# Nanobody swaps at the loops of a fungal rRNA methyltransferase

A leucine in a loop of the target, ringed by nanobody side chains, formed the hub of this site on mitochondrial rRNA methyltransferase 2 from Agaricomycetes. All structures and changes in binding described here came from computation, not from measurement.

Target sequence: MPLCPSFPLRAPKSPSSSSWLSRQSRDPYVKQRLMYRSRSAFKLLELDAKYGGFLGKRDVRAVVDLGAAPGGWSQVSAGKLGLPNEPEEDAVADEGSGSALPHSQPKRTGRGKDRLVVAVDLLRMNPIPGVKILQGDMLAPQTSVRIKNLLTRPGNPEGKADVVLSDMAANMTGNRIADSENSLDICRAVFAFTKDHLRSAESVGRRRGGVLVLKHFAHPLMTEFRKEYLDPSFADVAYVKPDSSRSESNEGYWVCMGWKGLNPKPEHSES

Starting nanobody (VHH): DVQLVESGGGLVQPGGSLRLSCAASESISSSSAMAWYRQGPGEQRELVAVISSVGLTRYADSVKGRFTISRDNAKNMVYLLMSNLRPEDTAVYYCNRLNGGPWGQGTQVTVSS

The two are predicted to dock like this:
């Protein structure tokens, strides 16, 4: 099902003669058209636009994309972070222009932290320029350690993510009860990951810093999950059904902003 | 001390179906992703399907729409329902944790007219 009849790209390209895979990400056509691997990429673009451009904030340096395959949300995130990082860091070292070493290009008027997108999925993914890809069960402790190790860099010694993304959903079986329980289990696992890895608003120095985007399917148990876990943990939690979602789908998203940190001690917690 | 026992293989005609089972020892944590792999004659072992601890599934392109992986965590069982089988599906099928080892003996699936 050819989705997009790209205007005039047809015949000139012989598939066998365009074997330079490493330049594909820099192909003017790819850059100009920005072909995402998944239509879900447009959902993330919409969410970002609606909620203040949370991916494009200057203090956002690290994004984790859980359940990323085939990679659409990672592509969006990399673009918003301006990745690949000036490939000139590596290219400058390659060029051996020693002036780069004493050269101070400190003019990233931000905090000077390296920018990074970490994409994690059960399946192997084709490389995405500027994205670190892990194959693993994002719900396993050893994968969590691997993610933290990648996030731990100069400028991010705590190994925290500024944005955690999850477009994961249980396969719908038609059994409403089982499907709801599976969806809830995914949300619980993502929230547990968030508790360990998401940078708090206090640490960022911005009230809405520390963002979780969490896919779910509508169900009363999900409403209870939100009220019990998300609402107390974030400054703002918004339900969104993106315009790019199919209208008959029960899917929705919570955009949770302003992570309060582990156990934001409700001093006298009503109990 | 983890044991994985595959069963359910056999000889089947093209277009046929089989259901493979994997019995895991109780020491296999329900928090692990489980996978089916296969190895055809003279080929390297390849991932066929994977299921996370919470039921997320992924499939190799060669089997999408024809194979279904499932699990029953209470029984420590993983299943692979194979439909519309083709001769190229002929292989020894193994289950394991994703990126795990050691391997069991596997179960032979032969698709032949």
């Amino acid at each position: 099902m050819p989705l997009c009849p790209s205007f005039p790209l047809r015949a000139p390209k012989s598939p066998s003669s365009s074997s330079w895979l490493s330049r594909q990400s820099r192909d003017p056509y790819v850059k100009q058209r920005l072909m995402y691997r998944s239509r879900s990429a447009f959902k993330l673009l919409e969410l970002d636009a609606k909620y203040g451009g949370f991916l494009g904030k200057r203090d956002v340096r690290a994004v984790v994309d859980l359940g990323a395959a085939p990679g659409g949300w990672s592509q969006v995130s990399a673009g918003k972070l301006g990745l690949p990082n000036e490939p000139e860091e590596d290219a400058v070292a390659d060029e051996g222009s020693g002036s780069a070493l004493p050269h101070s290009q400190p003019k990233r008027t931000g905090r000077g932290k390296d920018r990074l997108v970490v994409a994690v999925d059960l399946l192997r993914m084709n490389p995405i320029p500027g994205v670190k890809i892990l194959q693993g069960d994002m719900l396993a402790p050893q994968t969590s350690v691997r993610i933290k190790n990648l996030l731990t860099r100069p400028g991010n010694p705590e190994g925290k993510a500024d944005v955690v993304l999850s477009d994961m959903a249980a396969n719908m079986t038609g059994n409403r009860i089982a499907d709801s329980e599976n969806s809830l289990d995914i949300c619980r696992a993502v929230f547990a990951f968030t508790k360990d890895h998401l940078r708090s608003a206090e640490s960022v120095g911005r009230r809405r810093g520390g963002v979780l985007v969490l896919k779910h399917f509508a169900h009363p148990l999900m409403t209870e999950f939100r009220k019990e876990y998300l609402d107390p943990s974030f400054a703002d939690v918004a339900y969104v059904k993106p315009d790019s979602s199919r209208s008959e789908s029960n899917e929705g998203y919570w955009v949770c902003m302003g992570w309060k940190g582990l156990n934001p001690k409700p001093e006298h917690s009503e109990s | 001390d983890v044991q994985l026992v595959e069963s359910g293989g056999g000889l089947v005609q093209p277009g046929g179906s089989l259901r493979l089972s994997c019995a895991a020892s109780e020491s296999i944590s329900s928090s692990s992703a489980m996978a089916w792999y296969r190895q055809g004659p003279g080929e390297q072992r390849e991932l066929v399907a994977v299921i996370s601890s919470v039921g997320l599934t992924r499939y190799a392109d060669s089997v999408k729409g024809r194979f279904t992986i499932s699990r029953d965590n209470a029984k420590n069982m993983v299943y692979l329902l194979m439909s519309n089988l083709r001769p190229e599906d002929t292989a020894v099928y193994y289950c394991n944790r994703l990126n795990g080892g050691p391997w069991g003996q596997g179960t032979q699936v032969t698709v032949s007219s």

That leucine was target Leu122. Numbering runs sequentially along each chain and follows no antibody scheme. Every swap was made in the nanobody, and each candidate was built on, and compared with, the best design so far.

## 1. Leu98Asn

Leu98 in CDR3 rested against target Leu122 and Gly136. Swapping it for asparagine was predicted to destabilize the complex. No reliable pose emerged, but a polar amide probably suited the target leucine less well than a hydrocarbon side chain did.

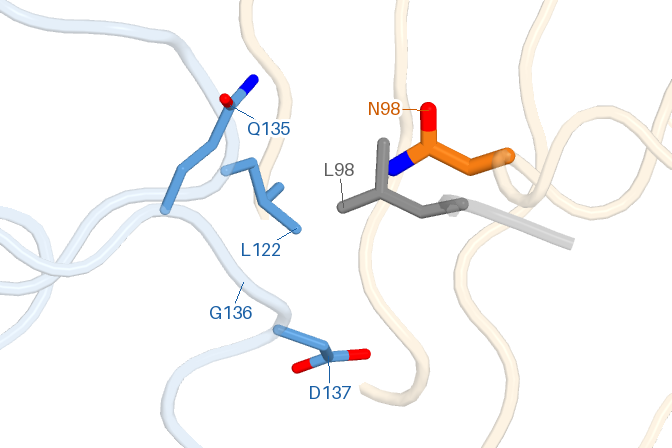
Leu98Asn is shown near target Leu122, Gly136 and Asp137, with the old side chain gray, the new one orange and target residues blue. Dashes in these pictures mark polar contacts in a single prediction; the text counts only contacts that most of the models share.

## 2. Ser32Tyr + Ala33Asn

In CDR1, Ser32 grazed target Asp137 and Ala33 lay against it. Predicted binding was greatly reduced. The nanobody could not be placed with confidence; either larger side chain may have crowded the aspartate.

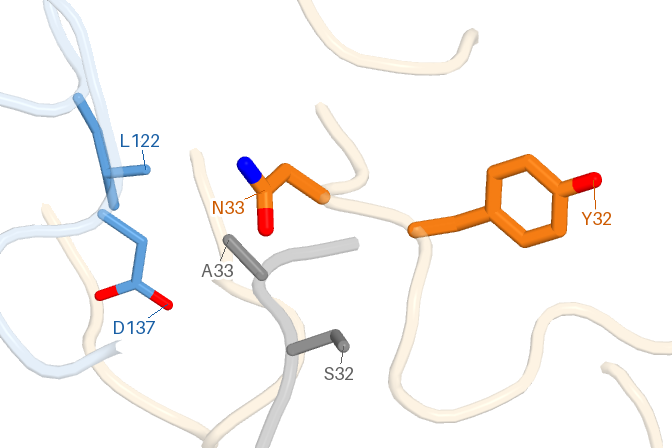
Ser32Tyr + Ala33Asn is shown with target Leu122 and Asp137.

## 3. Gly55Phe

Gly55 in CDR2 had no lasting contact with the target. Phenylalanine here was predicted to be neutral and was not kept. Its ring lay against target Asn182, a polar helix residue that perhaps offered little hydrophobic surface to bury.

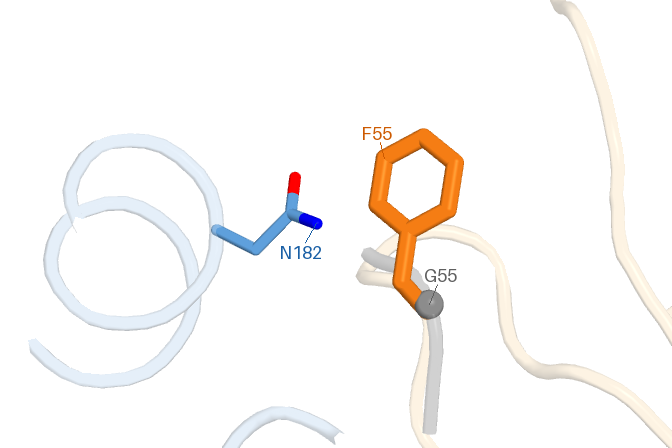
Gly55Phe is shown beside target Asn182.

## 4. Gly55Phe + Asn99Pro

This candidate changed both the unengaged Gly55 and Asn99 in CDR3, which brushed target Gln135. It was predicted to bind far worse and gave no dependable pose. Since Phe55 alone had been neutral, proline was the likely cause, perhaps by restricting the CDR3 backbone.

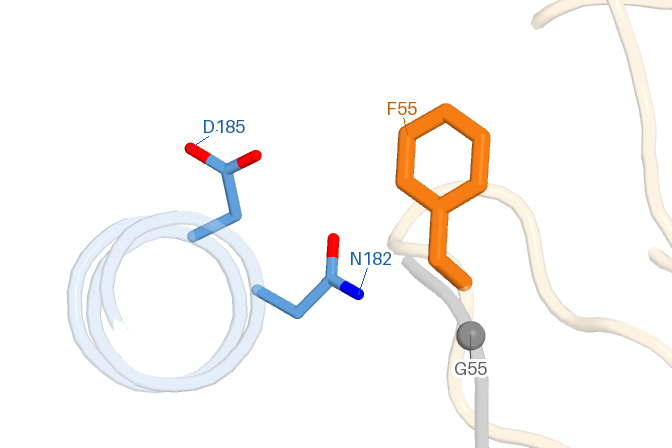
The Gly55Phe swap is shown with target Asn182 and Asp185.

## 5. Val50Ile + Gly55Phe

Val50 in CDR2 sat against target Leu122, while Gly55 had no regular partner. The pair was predicted to be deleterious. Ile50 reached target Leu123 as well as Leu122, and Phe55 met Asn182, but nanobody Leu98 lost its contact with Leu122. Given the neutral result for Phe55 alone, the extra bulk of isoleucine probably disturbed the shared packing.

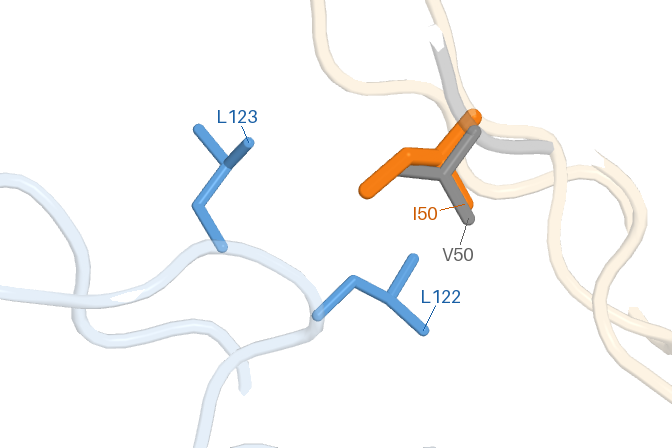
Val50Ile is shown with target Leu122 and Leu123.

## 6. Gly55Lys + Thr57Ala

In the starting CDR2, Gly55 made no steady contact and Thr57 hydrogen-bonded to target Asn171. Predicted binding was improved, and both swaps were carried forward. Ala57 bonded to Asn171 through the backbone, suggesting that the threonine hydroxyl was dispensable. Lys55 only skimmed target Asn171 and Asn182, so the contacts did not explain the gain.

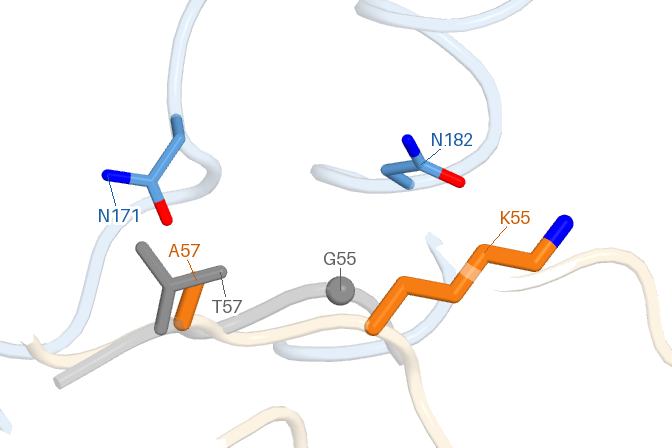
Gly55Lys + Thr57Ala is shown with target Asn171 and Asn182.

## 7. Ser52Thr + Leu98Pro

Ser52 in CDR2 and Leu98 in CDR3 both leaned on target Leu122, and Leu98 also met Gly136. The swaps were predicted to destabilize the complex severely, and the pose became uncertain. Proline may have removed useful packing or bent CDR3, although the added methyl of threonine could also have contributed.

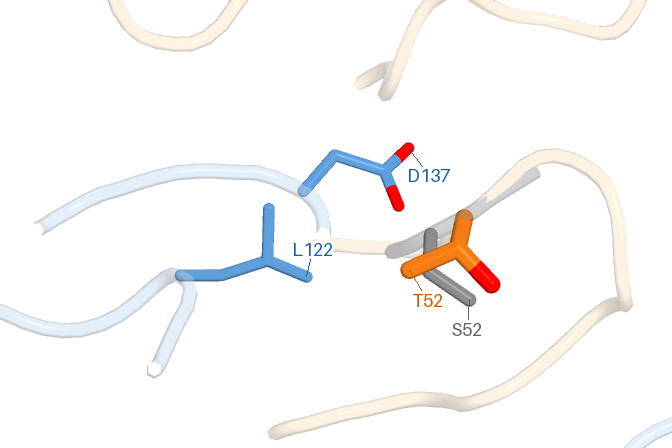
Ser52Thr is shown with target Leu122 and Asp137.

## 8. Ser52Asn

Ser52, lying against target Leu122, was now changed alone. The candidate was predicted to bind better and became the best design so far. Asn52 kept the leucine contact while also touching and hydrogen-bonding to target Asp137. Its longer amide side chain can donate to a carboxylate, which apparently outweighed the loss of a backbone hydrogen bond from nanobody Ser53 to that aspartate.

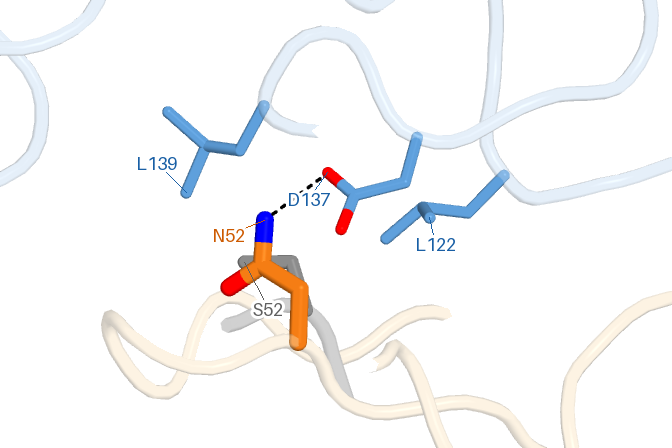
Ser52Asn is shown with target Leu122, Asp137 and Leu139.

## 9. Lys55Tyr + Asn99Ser

Lys55 lightly touched target Asn182, and Asn99 by now hydrogen-bonded to the backbone of target Gln135. Predicted binding was reduced. Tyr55 settled against Asn182, while Ser99 had no persistent contact. Serine was probably too short to keep the bond, though losing the lysine may also have mattered.

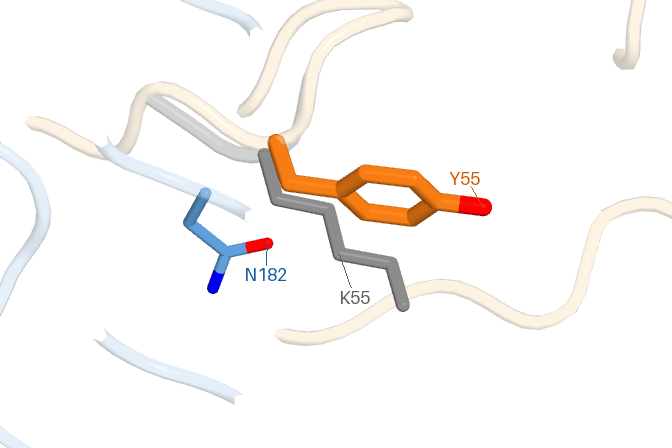
Lys55Tyr is shown beside target Asn182.

## 10. Val50Leu + Ser53Gly

Within CDR2, Val50 contacted target Leu122 and Ser53 grazed target Leu139. This candidate was predicted to bind worse. Leu50 extended to target Leu123, and Gly53 still grazed Leu139. As with isoleucine, more bulk at position 50 may have fitted poorly, but glycine could also have loosened the loop.

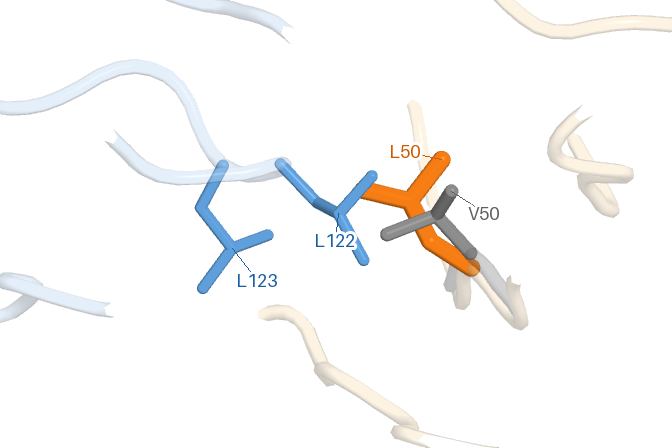
Val50Leu is shown with target Leu122 and Leu123.

## 11. Val54Glu + Asn99Ser

Val54 in CDR2 nestled against target Leu139 and Asp185, while Asn99 bonded to the Gln135 backbone. The pair was predicted to be strongly deleterious, and no trustworthy pose was found. Glutamate between a leucine and another acid would probably face both burial and repulsion, on top of any cost from Ser99.

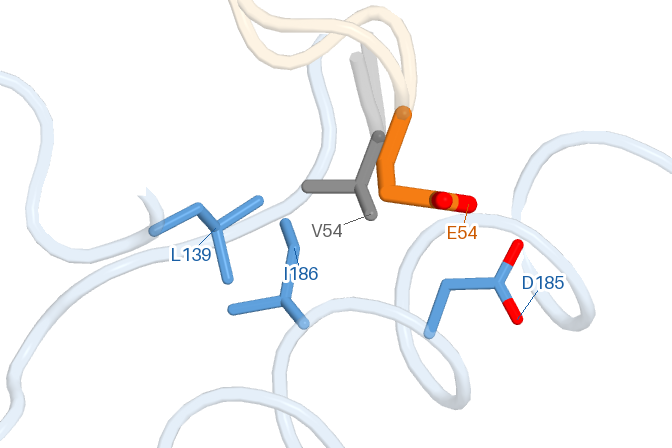
Val54Glu is laid onto the earlier design's pose, with target Leu139, Asp185 and Ile186.

## 12. Ser31Val + Leu56Phe

Ser31 in CDR1 had no stable contact, whereas Leu56 in CDR2 sat among target Leu122, Met168 and Ile186. The swaps were predicted to stabilize the complex, and both were kept. Phe56 retained those partners and added target Gly67, and nanobody Ser32 gained a hydrogen bond to target Asp137. The ring plausibly filled the hydrophobic pocket more fully. Val31 made no steady contact, but an indirect effect on CDR1 could not be excluded.

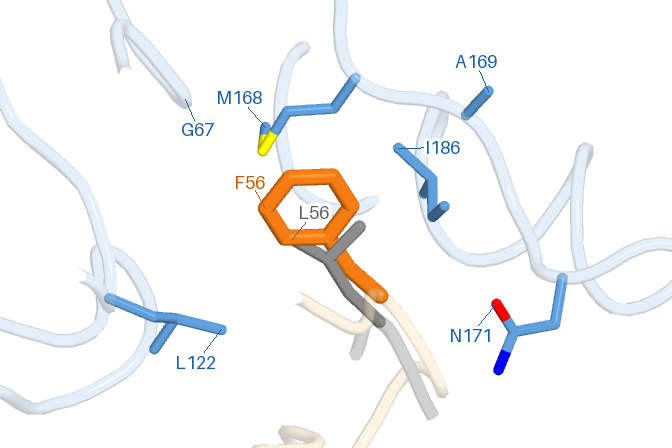
Leu56Phe is shown with target Gly67, Leu122, Met168 and Ile186.

## 13. Arg58Leu

Arg58 in CDR2 formed a salt bridge with target Asp121, hydrogen-bonded to the backbone of Gly67 and Ala69, and lay along Leu122 and Leu123. With leucine, predicted binding was sharply reduced, and no convincing pose remained. Leucine offers neither charge nor side-chain hydrogen bonds, so the loss of this polar network was the likely reason.

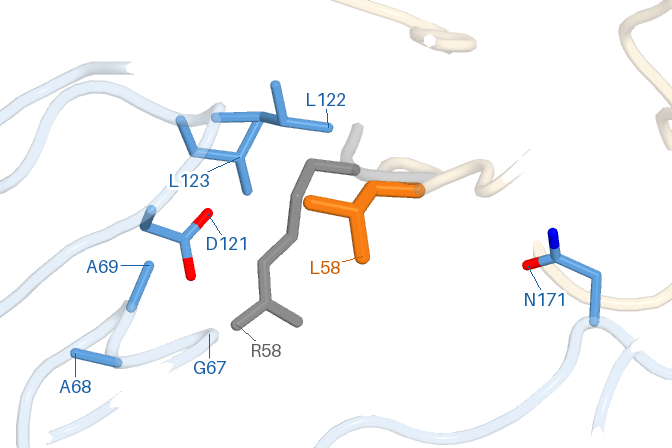
Arg58Leu is shown with target Gly67, Ala69, Asp121, Leu122 and Leu123.

## 14. Ala33Ser + Phe56Leu

Ala33 made glancing contact with target Leu122 and Asp137, and Phe56 occupied the pocket formed by Gly67, Leu122, Met168 and Ile186. The candidate was predicted to bind much worse. Ser33 gained a hydrogen bond to Asp137, but Leu56 fell short of Gly67. Poorer filling of the pocket was a plausible cause, though burying the serine hydroxyl may have carried its own cost.

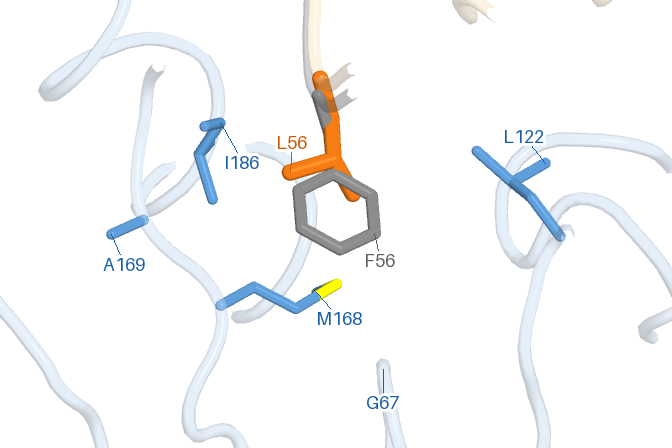
Phe56Leu is shown with target Gly67, Leu122, Met168 and Ile186.

## 15. Ser53Glu + Phe56Arg

Ser53 brushed target Leu139, while Phe56 spanned the pocket from Gly67 to Ile186. These swaps were predicted to destabilize the complex greatly. Glu53 rested on Leu139, and Arg56 kept target Met168 and Ile186 but lost Gly67 and Leu122.

Elsewhere, nanobody Ser32 and Arg58 lost their hydrogen bonds to target Asp137 and Gly67, respectively, and Val54 left Ile186. New contacts from nanobody Ala57 to Asn171 and Leu98 to Gly136 did not compensate. A charge in the hydrophobic pocket probably unsettled the interface, although Glu53 may have shared the blame.

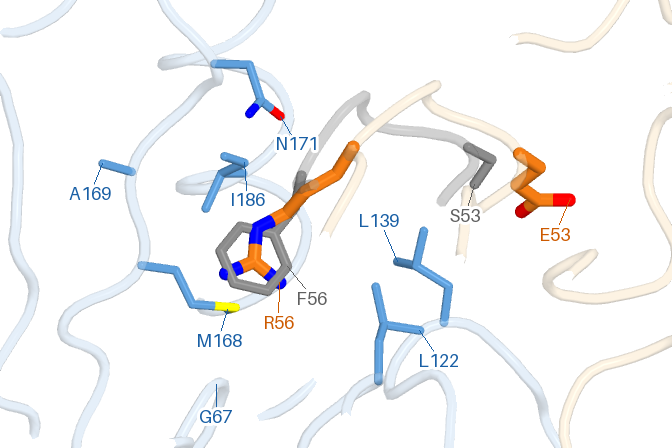
Ser53Glu + Phe56Arg is shown with target Gly67, Leu122, Leu139, Met168 and Ile186.

## 16. Lys55Phe

Lys55 had only a faint contact with target Asn182. Phenylalanine was predicted to be deleterious, even though its ring pressed more closely on that asparagine. Phenylalanine had earlier matched glycine, so lysine appeared to offer something of its own, possibly solvation or long-range attraction to acidic target residues. The direct contacts did not show what.

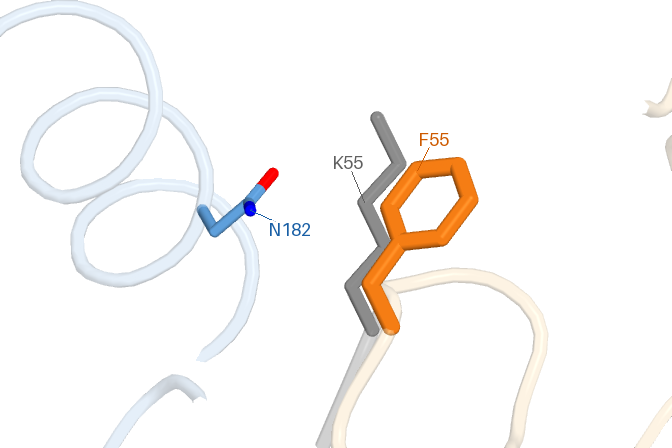
Lys55Phe is shown beside target Asn182.

## 17. Val54Ser + Phe56Leu

Val54 lay against target Leu139, Asp185 and Ile186, next to the pocket holding Phe56. Predicted binding was heavily reduced. Ser54 merely grazed target Leu139, Asn182 and Asp185, and Leu56 again missed Gly67. Shrinking both side chains probably cost more hydrophobic packing than a new contact between nanobody Leu47 and target Leu123 could restore.

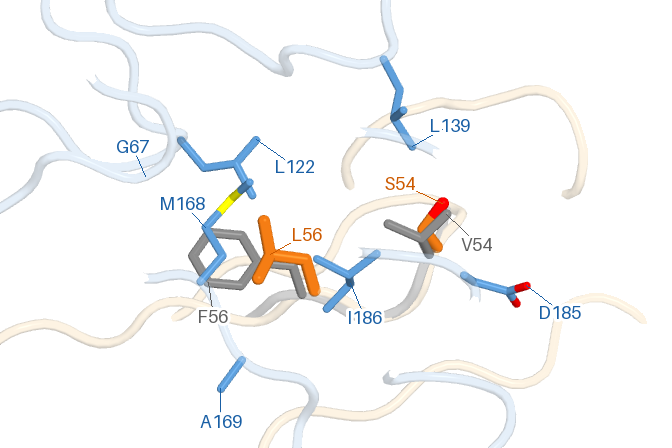
Val54Ser + Phe56Leu is shown with target Gly67, Leu122, Leu139, Met168, Asp185 and Ile186.

## The final design

Candidate 12 was the best overall, carrying Ser31Val + Ser52Asn + Gly55Lys + Leu56Phe + Thr57Ala. It was predicted to bind far better than the starting nanobody, and its interface was modelled with confidence.

Final sequence: DVQLVESGGGLVQPGGSLRLSCAASESISSVSAMAWYRQGPGEQRELVAVINSVKFARYADSVKGRFTISRDNAKNMVYLLMSNLRPEDTAVYYCNRLNGGPWGQGTQVTVSS

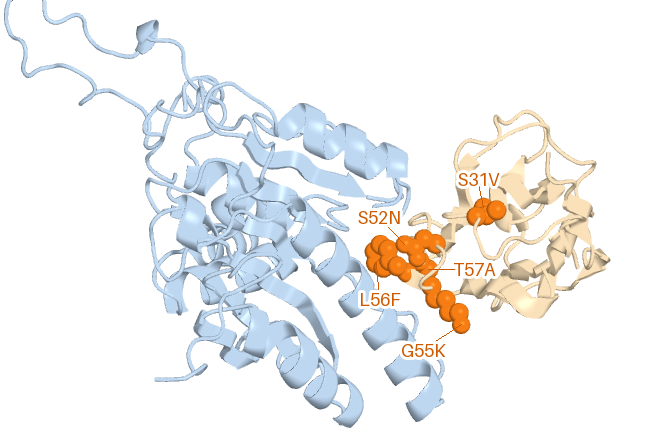
The whole final complex is shown with the target pale blue, the nanobody pale orange and the side chains that differ from the start as orange spheres.

## What the predictions favored

CDR2 carried most of the modelled interface. The predictions favored arginine at nanobody position 58, paired with target Asp121 and the backbone of Gly67 and Ala69, and asparagine at 52, bonded to target Asp137. Single swaps supported both, as well as lysine over phenylalanine at 55.

Around target Leu122, the preference was for hydrophobic side chains of fitting size: valine at 50, leucine at 98 and phenylalanine at 56, which also reached target Gly67, Met168 and Ile186. Valine at 54 covered target Leu139 and Ile186, while nanobody Ser32 and Asn99 added hydrogen bonds to target Asp137 and Gln135, respectively. Apart from position 98, these preferences rested on paired swaps and were less certain.

The predictions disfavored losing Arg58 or making position 98 polar. They also went against candidates with proline at 98 or 99, extra bulk at 32, 33 or 50, or a charged or smaller side chain at 54 or 56.